Mutating a nanobody against a ketosteroid isomerase-related protein

Target, a ketosteroid isomerase-related protein from Pseudomonadota (possibly one domain of it): MSETHKTILQKANAAITQGDCEGFLAFCTDDTQWNFVGDRTLSGKQAVREWMATAYKEPPRFEVHRLIADGDFLSAVGEITLKDEAGKTARHAYCDVWRFRDGKLAELQAFVVEARLEGDAPARQG

Starting nanobody (VHH): DVQLQESGGGLVQAGGSLRLSCAASGSTNGVVDMGWWRQAPGKEREFVARIRPYGIRSLADSVKGRFTISIDSAENTLALQMNRLKPEDTAVYYCFARGLDDYWGQGTQVTVSS

Predicted complex (target, then binder):
Amino acid sequence: MSETHKTILQKANAAITQGDCEGFLAFCTDDTQWNFVGDRTLSGKQAVREWMATAYKEPPRFEVHRLIADGDFLSAVGEITLKDEAGKTARHAYCDVWRFRDGKLAELQAFVVEARLEGDAPARQG
Amino acid sequence: DVQLQESGGGLVQAGGSLRLSCAASGSTNGVVDMGWWRQAPGKEREFVARIRPYGIRSLADSVKGRFTISIDSAENTLALQMNRLKPEDTAVYYCFARGLDDYWGQGTQVTVSS
């Protein structure tokens, strides 16, 4: 059961890394609700699709370090790398808490925090 | 089609505080960045603060530690809390949103007197 949820998220993530947003949404419930903590909530596939069309114009680069499954919930813990307008990149820690319903991604609570990991290279001086 | 309405500008003494608000309406699901830029007389518009996708906050070096950016998701309202204001902060402050297009508010004047 928990292994199946991990596999589902891994397949969905593979779609988004290939730029296939509809491929990701196929793993979501129609009423999927995404809460980016400290930002906004997107309710339903159409709201998510509209957000993805802009946010994933340049897909984020992310690495999943851990998947922690328990019952209907799956937490993905890792790093996301984003560019600013000057092209400078920075690594951020993230935790996505998904709730599944009937084998599909029904709810997201997403936490992204600015953190420098020990051993990260210093930002290059221009 | 996104509409932005700023409020909260005004005259304040140096060292004081001011809170700017920006209400966003229309087709906001596709908006991925919201923030504040400012323009002083005779100068180019410059970045102040923004909330990027996933809630990642960025602030210009000149305002770090003094300004805080936040969003009230229940009211679709972006806020800029401006503390320890300096005369150099005097400018028209513009709300900005990026979606499929870039959207700007009309601006609100902030004047910091000595």

The site on the target spanned a helical stretch from Ala47 to Tyr56, a strand-and-loop segment from Phe36 to Leu42, and neighbouring residues including Ile80, Leu82 to Glu85, His92 and Val112. Numbering is sequential along each chain and follows no antibody scheme. All structures and binding effects were computed, not measured, and could be mistaken. Each mutant was made from the reference, the best design up to that point, and compared with it.

N29F replaced Asn29 in CDR1, which lay against the target's Ala47 and Glu50 and hydrogen-bonded to Glu50. For this binder, the mutation was predicted to hinder binding. The mutant could not be placed reliably on the target. Phenylalanine cannot supply the amide's hydrogen bond, and its ring may have been too large for this spot beside the helix.

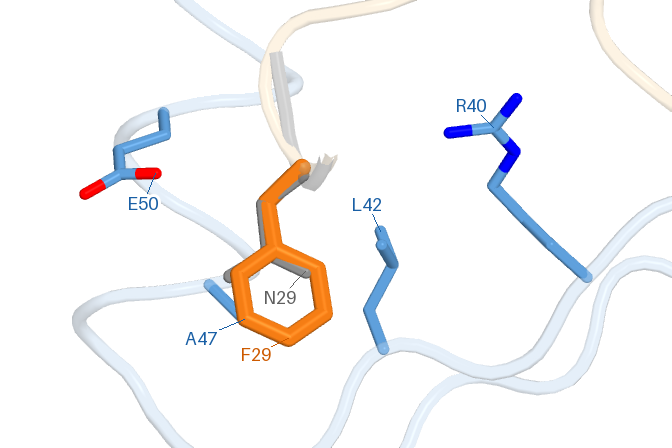
N29F, with the old side chain in gray, the new one in orange, and target residues Arg40, Leu42, Ala47 and Glu50 in blue. The close-ups each come from a single predicted structure, whose polar contacts are dashed; the text follows the consensus of the predictions, so the two can differ.

G99L added a side chain to Gly99 in CDR3, which only grazed the target's Thr54. The predicted outcome was a large loss of affinity. No dependable bound structure emerged. The glycine's small contact hardly accounted for this, though leucine may have crowded the helix or restricted the shape of the loop.

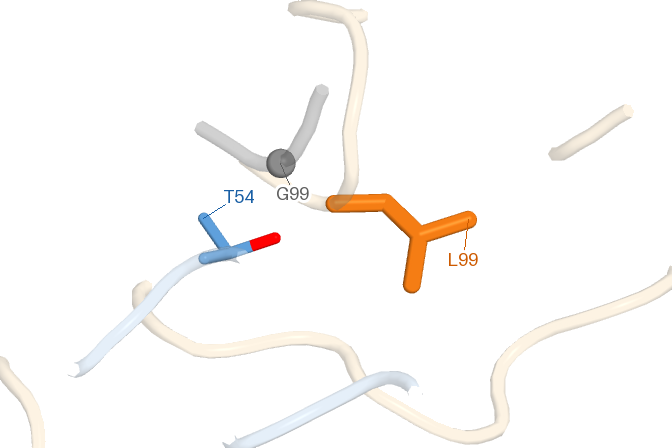
G99L beside target Thr54.

Y54V changed Tyr54 in CDR2, whose ring sat among the target's Phe36, Trp51, Ile80, Leu82 and Val112 while it hydrogen-bonded to Tyr56. With Y54V in place, predicted binding was far weaker than for the reference. The position of the nanobody became uncertain. Valine is hydrophobic, but it was probably too short to fill this pocket, and it has no hydroxyl to offer.

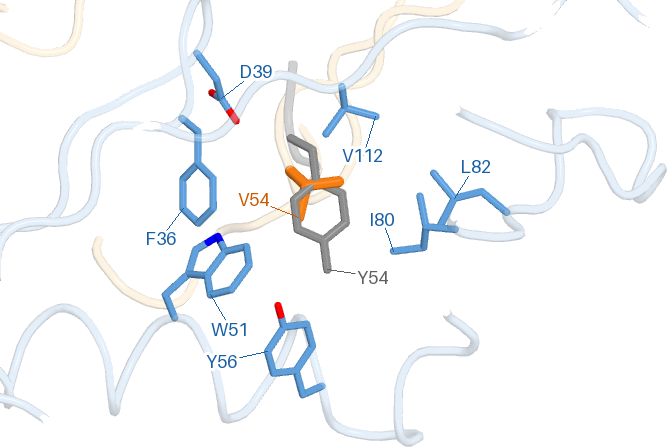
Y54V among target Phe36, Trp51, Tyr56, Ile80, Leu82 and Val112.

G55T altered the next CDR2 residue, Gly55, whose backbone hydrogen-bonded to the target's Asp39. It yielded a binder expected to grip the target far less firmly than the reference. Modelling did not settle on a trustworthy complex. Glycine can adopt backbone angles that are difficult for other residues, and the turn beside Tyr54 may have relied on that freedom.

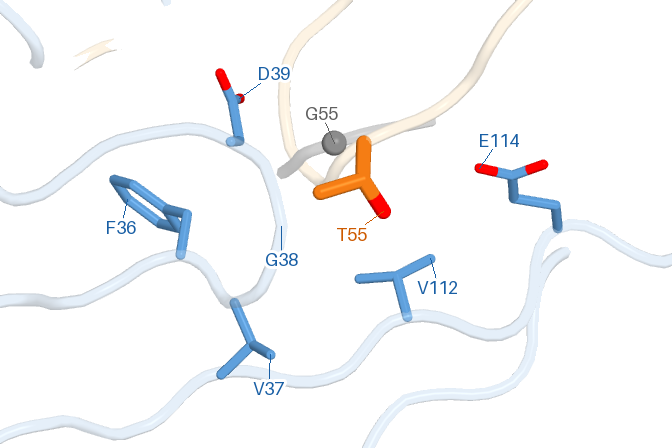
G55T near target Phe36, Val37, Gly38, Asp39 and Val112.

V32G removed the side chain of Val32 in CDR1, which rested on the target's Trp51, Thr54 and Ala55. When it was introduced into the reference, predicted binding declined sharply. The mutant had no well-defined binding mode. Glycine presumably left this largely nonpolar patch of helix uncovered, and may also have loosened the loop.

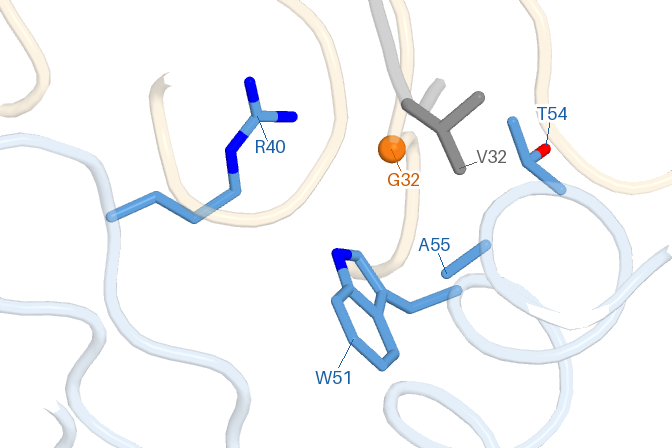
V32G with target Arg40, Trp51, Thr54 and Ala55.

G55F put an aromatic ring on Gly55, the backbone partner of the target's Asp39. The prediction was a looser binder than the reference. Phe55 leaned on Asp39, but the hydrogen bond was gone. The binder's Arg50 and Arg52 formed salt bridges with the target's Glu58, which also came close to the binder's like-charged Asp33. Meanwhile the binder's Asn29, Arg50 and Tyr54 lost their packing against target Ala47, Glu85 and Leu82, respectively. Making room for the ring seemed to have shifted the whole interface.

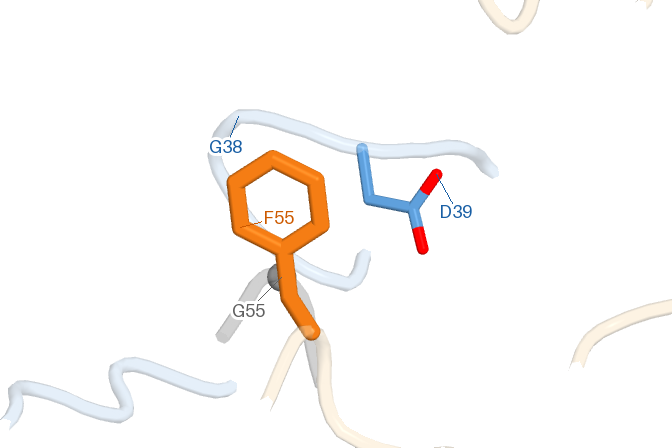
G55F beside target Gly38 and Asp39.

V31K placed a positive charge at Val31 in CDR1, which hydrogen-bonded through its backbone to the target's Arg40. For this binder, the mutation was predicted to hinder binding severely. No credible arrangement of the complex was found. Lysine has the same backbone groups, so the trouble probably lay in its length, its charge near Arg40, or the loss of a branched side chain that supported the loop.

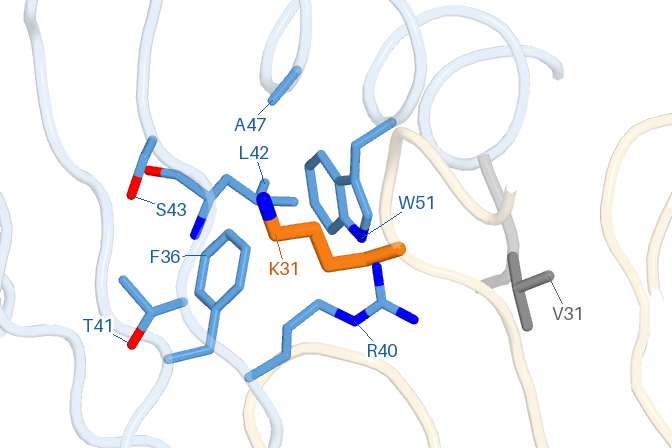
V31K laid onto the earlier design's pose, with target Phe36, Arg40, Thr41, Leu42 and Trp51.

V31T exchanged one methyl group of the same Val31, next to the target's Arg40, for a hydroxyl. The predicted outcome was essentially no change in affinity. Thr31 kept the backbone hydrogen bond. Threonine has nearly the shape of valine, which suggested that a little polarity was acceptable if the shape was preserved.

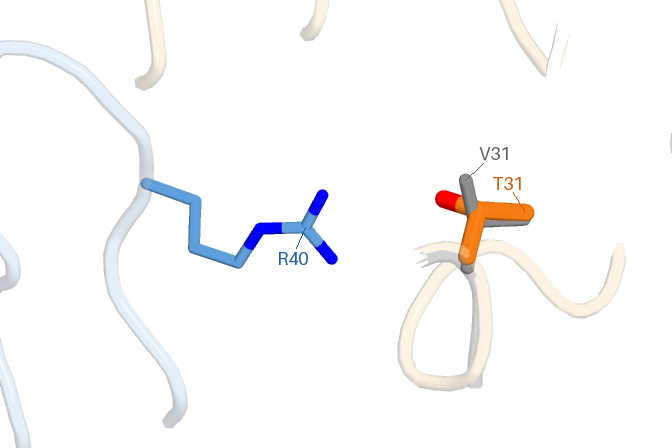
V31T beside target Arg40.

T28E introduced an acid at Thr28 in CDR1, which made only glancing contact with the target's Arg40. With T28E in place, computed binding was weaker than for the reference. Glu28 formed a backbone hydrogen bond to Arg40, but no salt bridge. Farther away, the binder's Tyr54 gained contact with the target's Pro60 and lost its hydrogen bond to Tyr56. That disturbance in the pocket may have outweighed the local gain.

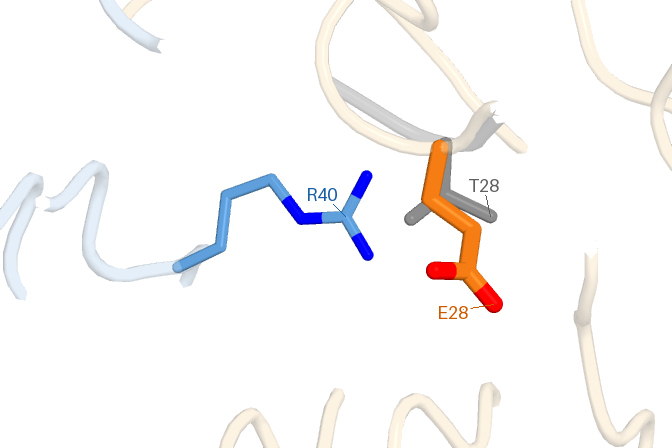
T28E beside target Arg40.

V31I lengthened Val31 by one carbon, again at the backbone link to the target's Arg40. It yielded a binder expected to grip the target about as firmly as the reference. The hydrogen bond remained, and the extra carbon found no new partner. Valine, threonine and isoleucine are all uncharged and branched at the beta carbon, unlike lysine, so those features appeared to suit this position.

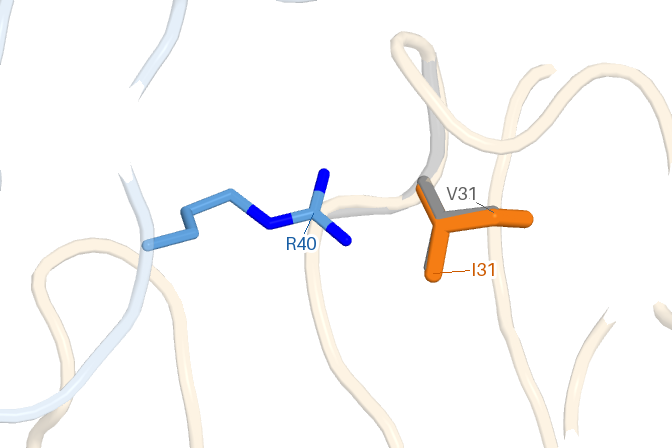
V31I beside target Arg40.

R52G stripped the side chain from Arg52 in CDR2, which hydrogen-bonded to the backbone of the target's Lys83. When it was introduced into the reference, predicted binding improved. Gly52 gave up that bond and only brushed the target's Asp39, while the binder's Arg50 gained packing against the target's Asp84. Removing a long cation may have let the nearby Arg50 settle against the acidic Asp84 and Glu85, or relaxed the CDR2 turn. This mutant became the reference.

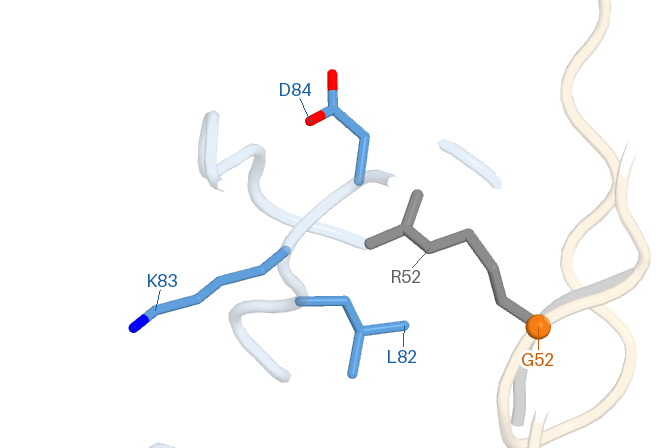
R52G with target Leu82, Lys83 and Asp84.

G30L, made on the R52G background, enlarged Gly30 in CDR1, whose backbone hydrogen-bonded to the target's Thr54. The prediction was a much looser binder than the reference. Leu30 kept the same hydrogen bond, so the contacts did not explain the drop. Strain in the loop or crowding against the helix were possible causes.

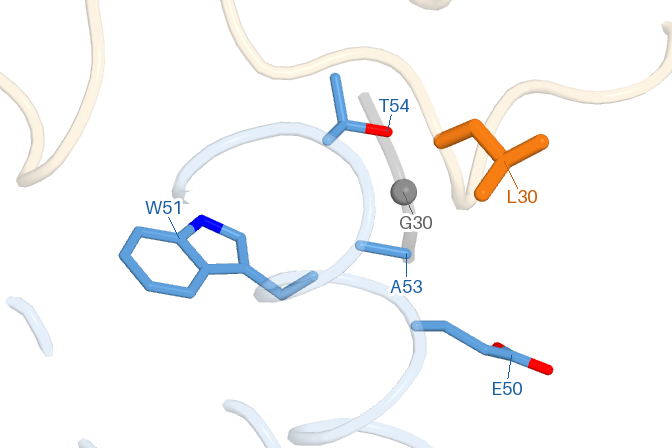
G30L with target Glu50, Trp51, Ala53 and Thr54.

G55T was tried again, now with glycine at binder position 52, replacing the Gly55 whose backbone bonded to the target's Asp39. For this binder, it was predicted to hinder binding. Thr55 touched Asp39 without the hydrogen bond, and the binder's Arg57 lost its bond to the backbone of target Gly38. The binder's Ser73 gained a hydrogen bond to the Asp39 backbone and its Leu100 met the target's Ala53, but these evidently did not compensate. As before, a side chain here seemed to spoil the close approach of CDR2.

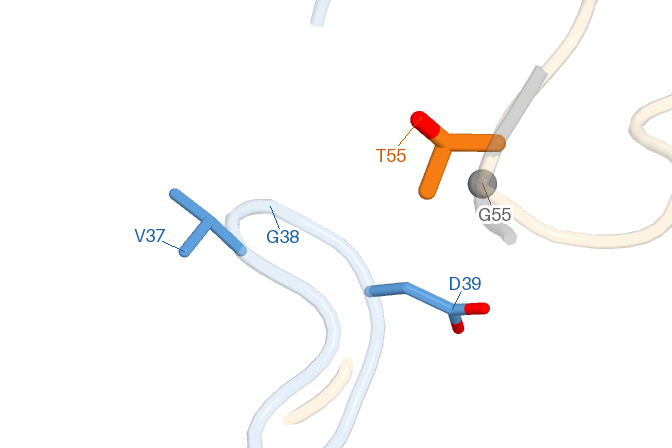
G55T with target Val37, Gly38 and Asp39.

Y54H put a smaller, more polar ring in place of Tyr54, which occupied the target's hydrophobic pocket and hydrogen-bonded to its Tyr56. The predicted outcome was a large loss of affinity. The mutant's placement on the target was unreliable. Aromatic character alone was apparently insufficient, since histidine has less reach than tyrosine and is costlier to bury among nonpolar residues.

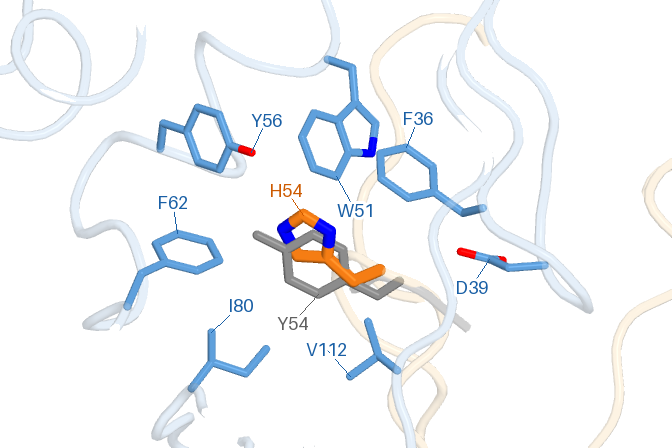
Y54H among target Phe36, Trp51, Tyr56, Phe62, Ile80 and Val112.

M34R changed Met34 at the end of CDR1, which had no consistent contact with the target. With M34R in place, predicted binding was stronger than for the reference. Arg34 formed a salt bridge with the target's Asp39. The binder also gained a backbone hydrogen bond from Thr28 to target Arg40 and a hydrogen bond from Ser58 to target Glu85. Arginine probably had the length and charge to reach Asp39 from a previously unused position, without displacing Gly55. The reference now carried R52G+M34R.

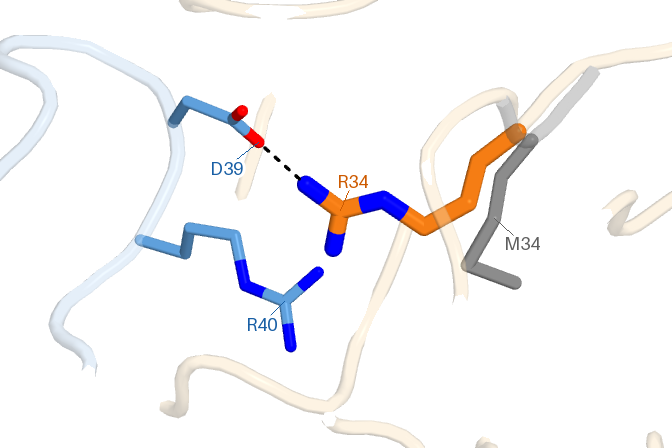
M34R with target Asp39 and Arg40.

R57H shortened Arg57 in CDR2, which hydrogen-bonded to the backbone of the target's Gly38. It yielded a binder expected to grip the target less firmly than the reference. His57 made no lasting contact. The binder's Ser58 also lost its bond to target Glu85, and its framework Glu75 lost hold of target Arg40 and Thr41. Histidine was probably too short to reach Gly38, and the wider losses suggested that the arginine had helped steady the nanobody's orientation.

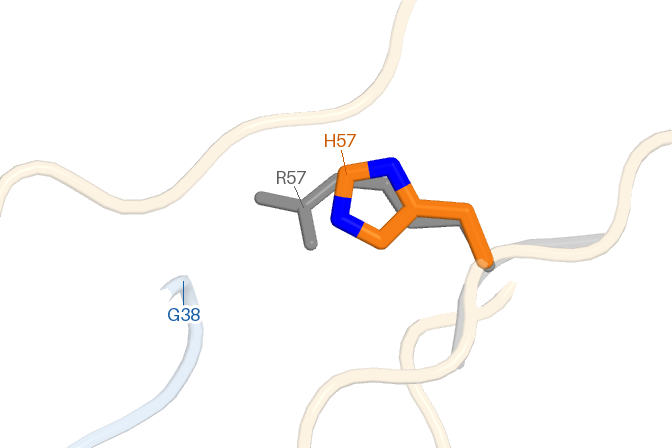
R57H beside target Gly38.

Y54G removed the Tyr54 side chain altogether from its place among the target's Phe36, Trp51, Tyr56, Ile80, Leu82 and Val112. When it was introduced into the reference, predicted binding declined steeply. Gly54 only skimmed the target's Phe36, Val37, Asp39 and Val112. The binder's Thr28 and Ser58 lost their hydrogen bonds, and its Glu75 no longer rested on target Arg40. Together with the valine and histidine mutants, this pointed to the tyrosine as an anchor on which the surrounding contacts depended.

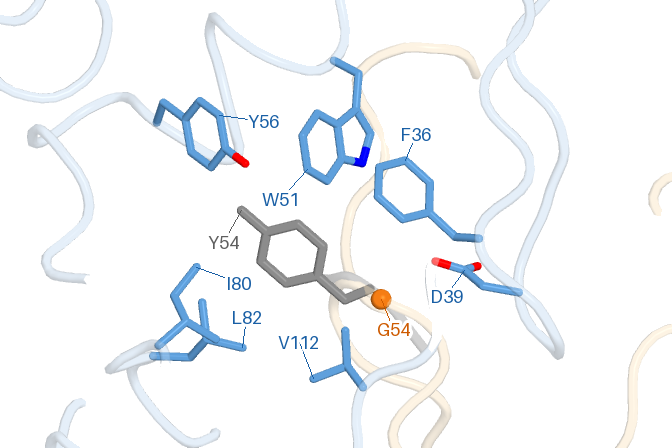
Y54G among target Phe36, Asp39, Trp51, Tyr56, Ile80, Leu82 and Val112.

The best design overall carried R52G+M34R and was predicted to bind far better than the starting nanobody, although confidence in its modelled interface was only moderate.

Final nanobody: DVQLQESGGGLVQAGGSLRLSCAASGSTNGVVDRGWWRQAPGKEREFVARIGPYGIRSLADSVKGRFTISIDSAENTLALQMNRLKPEDTAVYYCFARGLDDYWGQGTQVTVSS

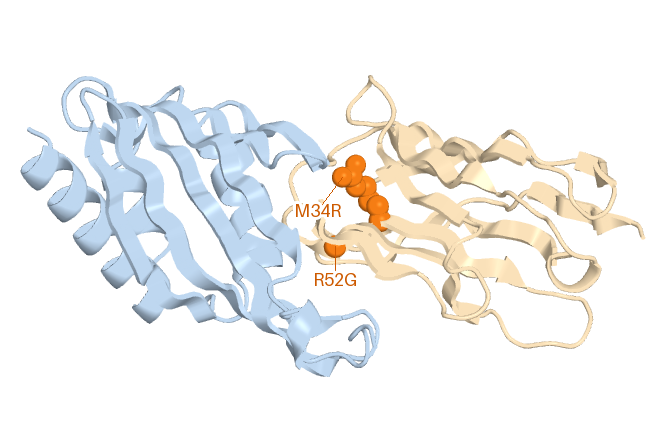
The final complex, with the target in pale blue, the binder in pale orange, and the side chains that differ from the start as orange spheres.

For this target, the predictions favored an interface built on CDR1 and CDR2, centred on a tyrosine at binder position 54 that filled the hydrophobic pocket and hydrogen-bonded to target Tyr56. Against the helix, they favored the nonpolar Val32 on target Trp51, Thr54 and Ala55, and the polar Asn29 at target Glu50. Binder position 31 accepted valine, threonine or isoleucine, with its backbone bonded to target Arg40. Around target Gly38 and Asp39, long arginines at binder positions 57 and 34 were preferred, while glycine did better than arginine at 52.

The predictions argued against shrinking the binder's Tyr54, Val32 or Arg57, and against adding bulk at its Gly30, Gly55 or Gly99 or an aromatic ring at 29. They also disfavored lysine at 31 and glutamate at 28, so charge was best placed where it could form a salt bridge while leaving the tyrosine anchor and the backbone hydrogen bonds intact.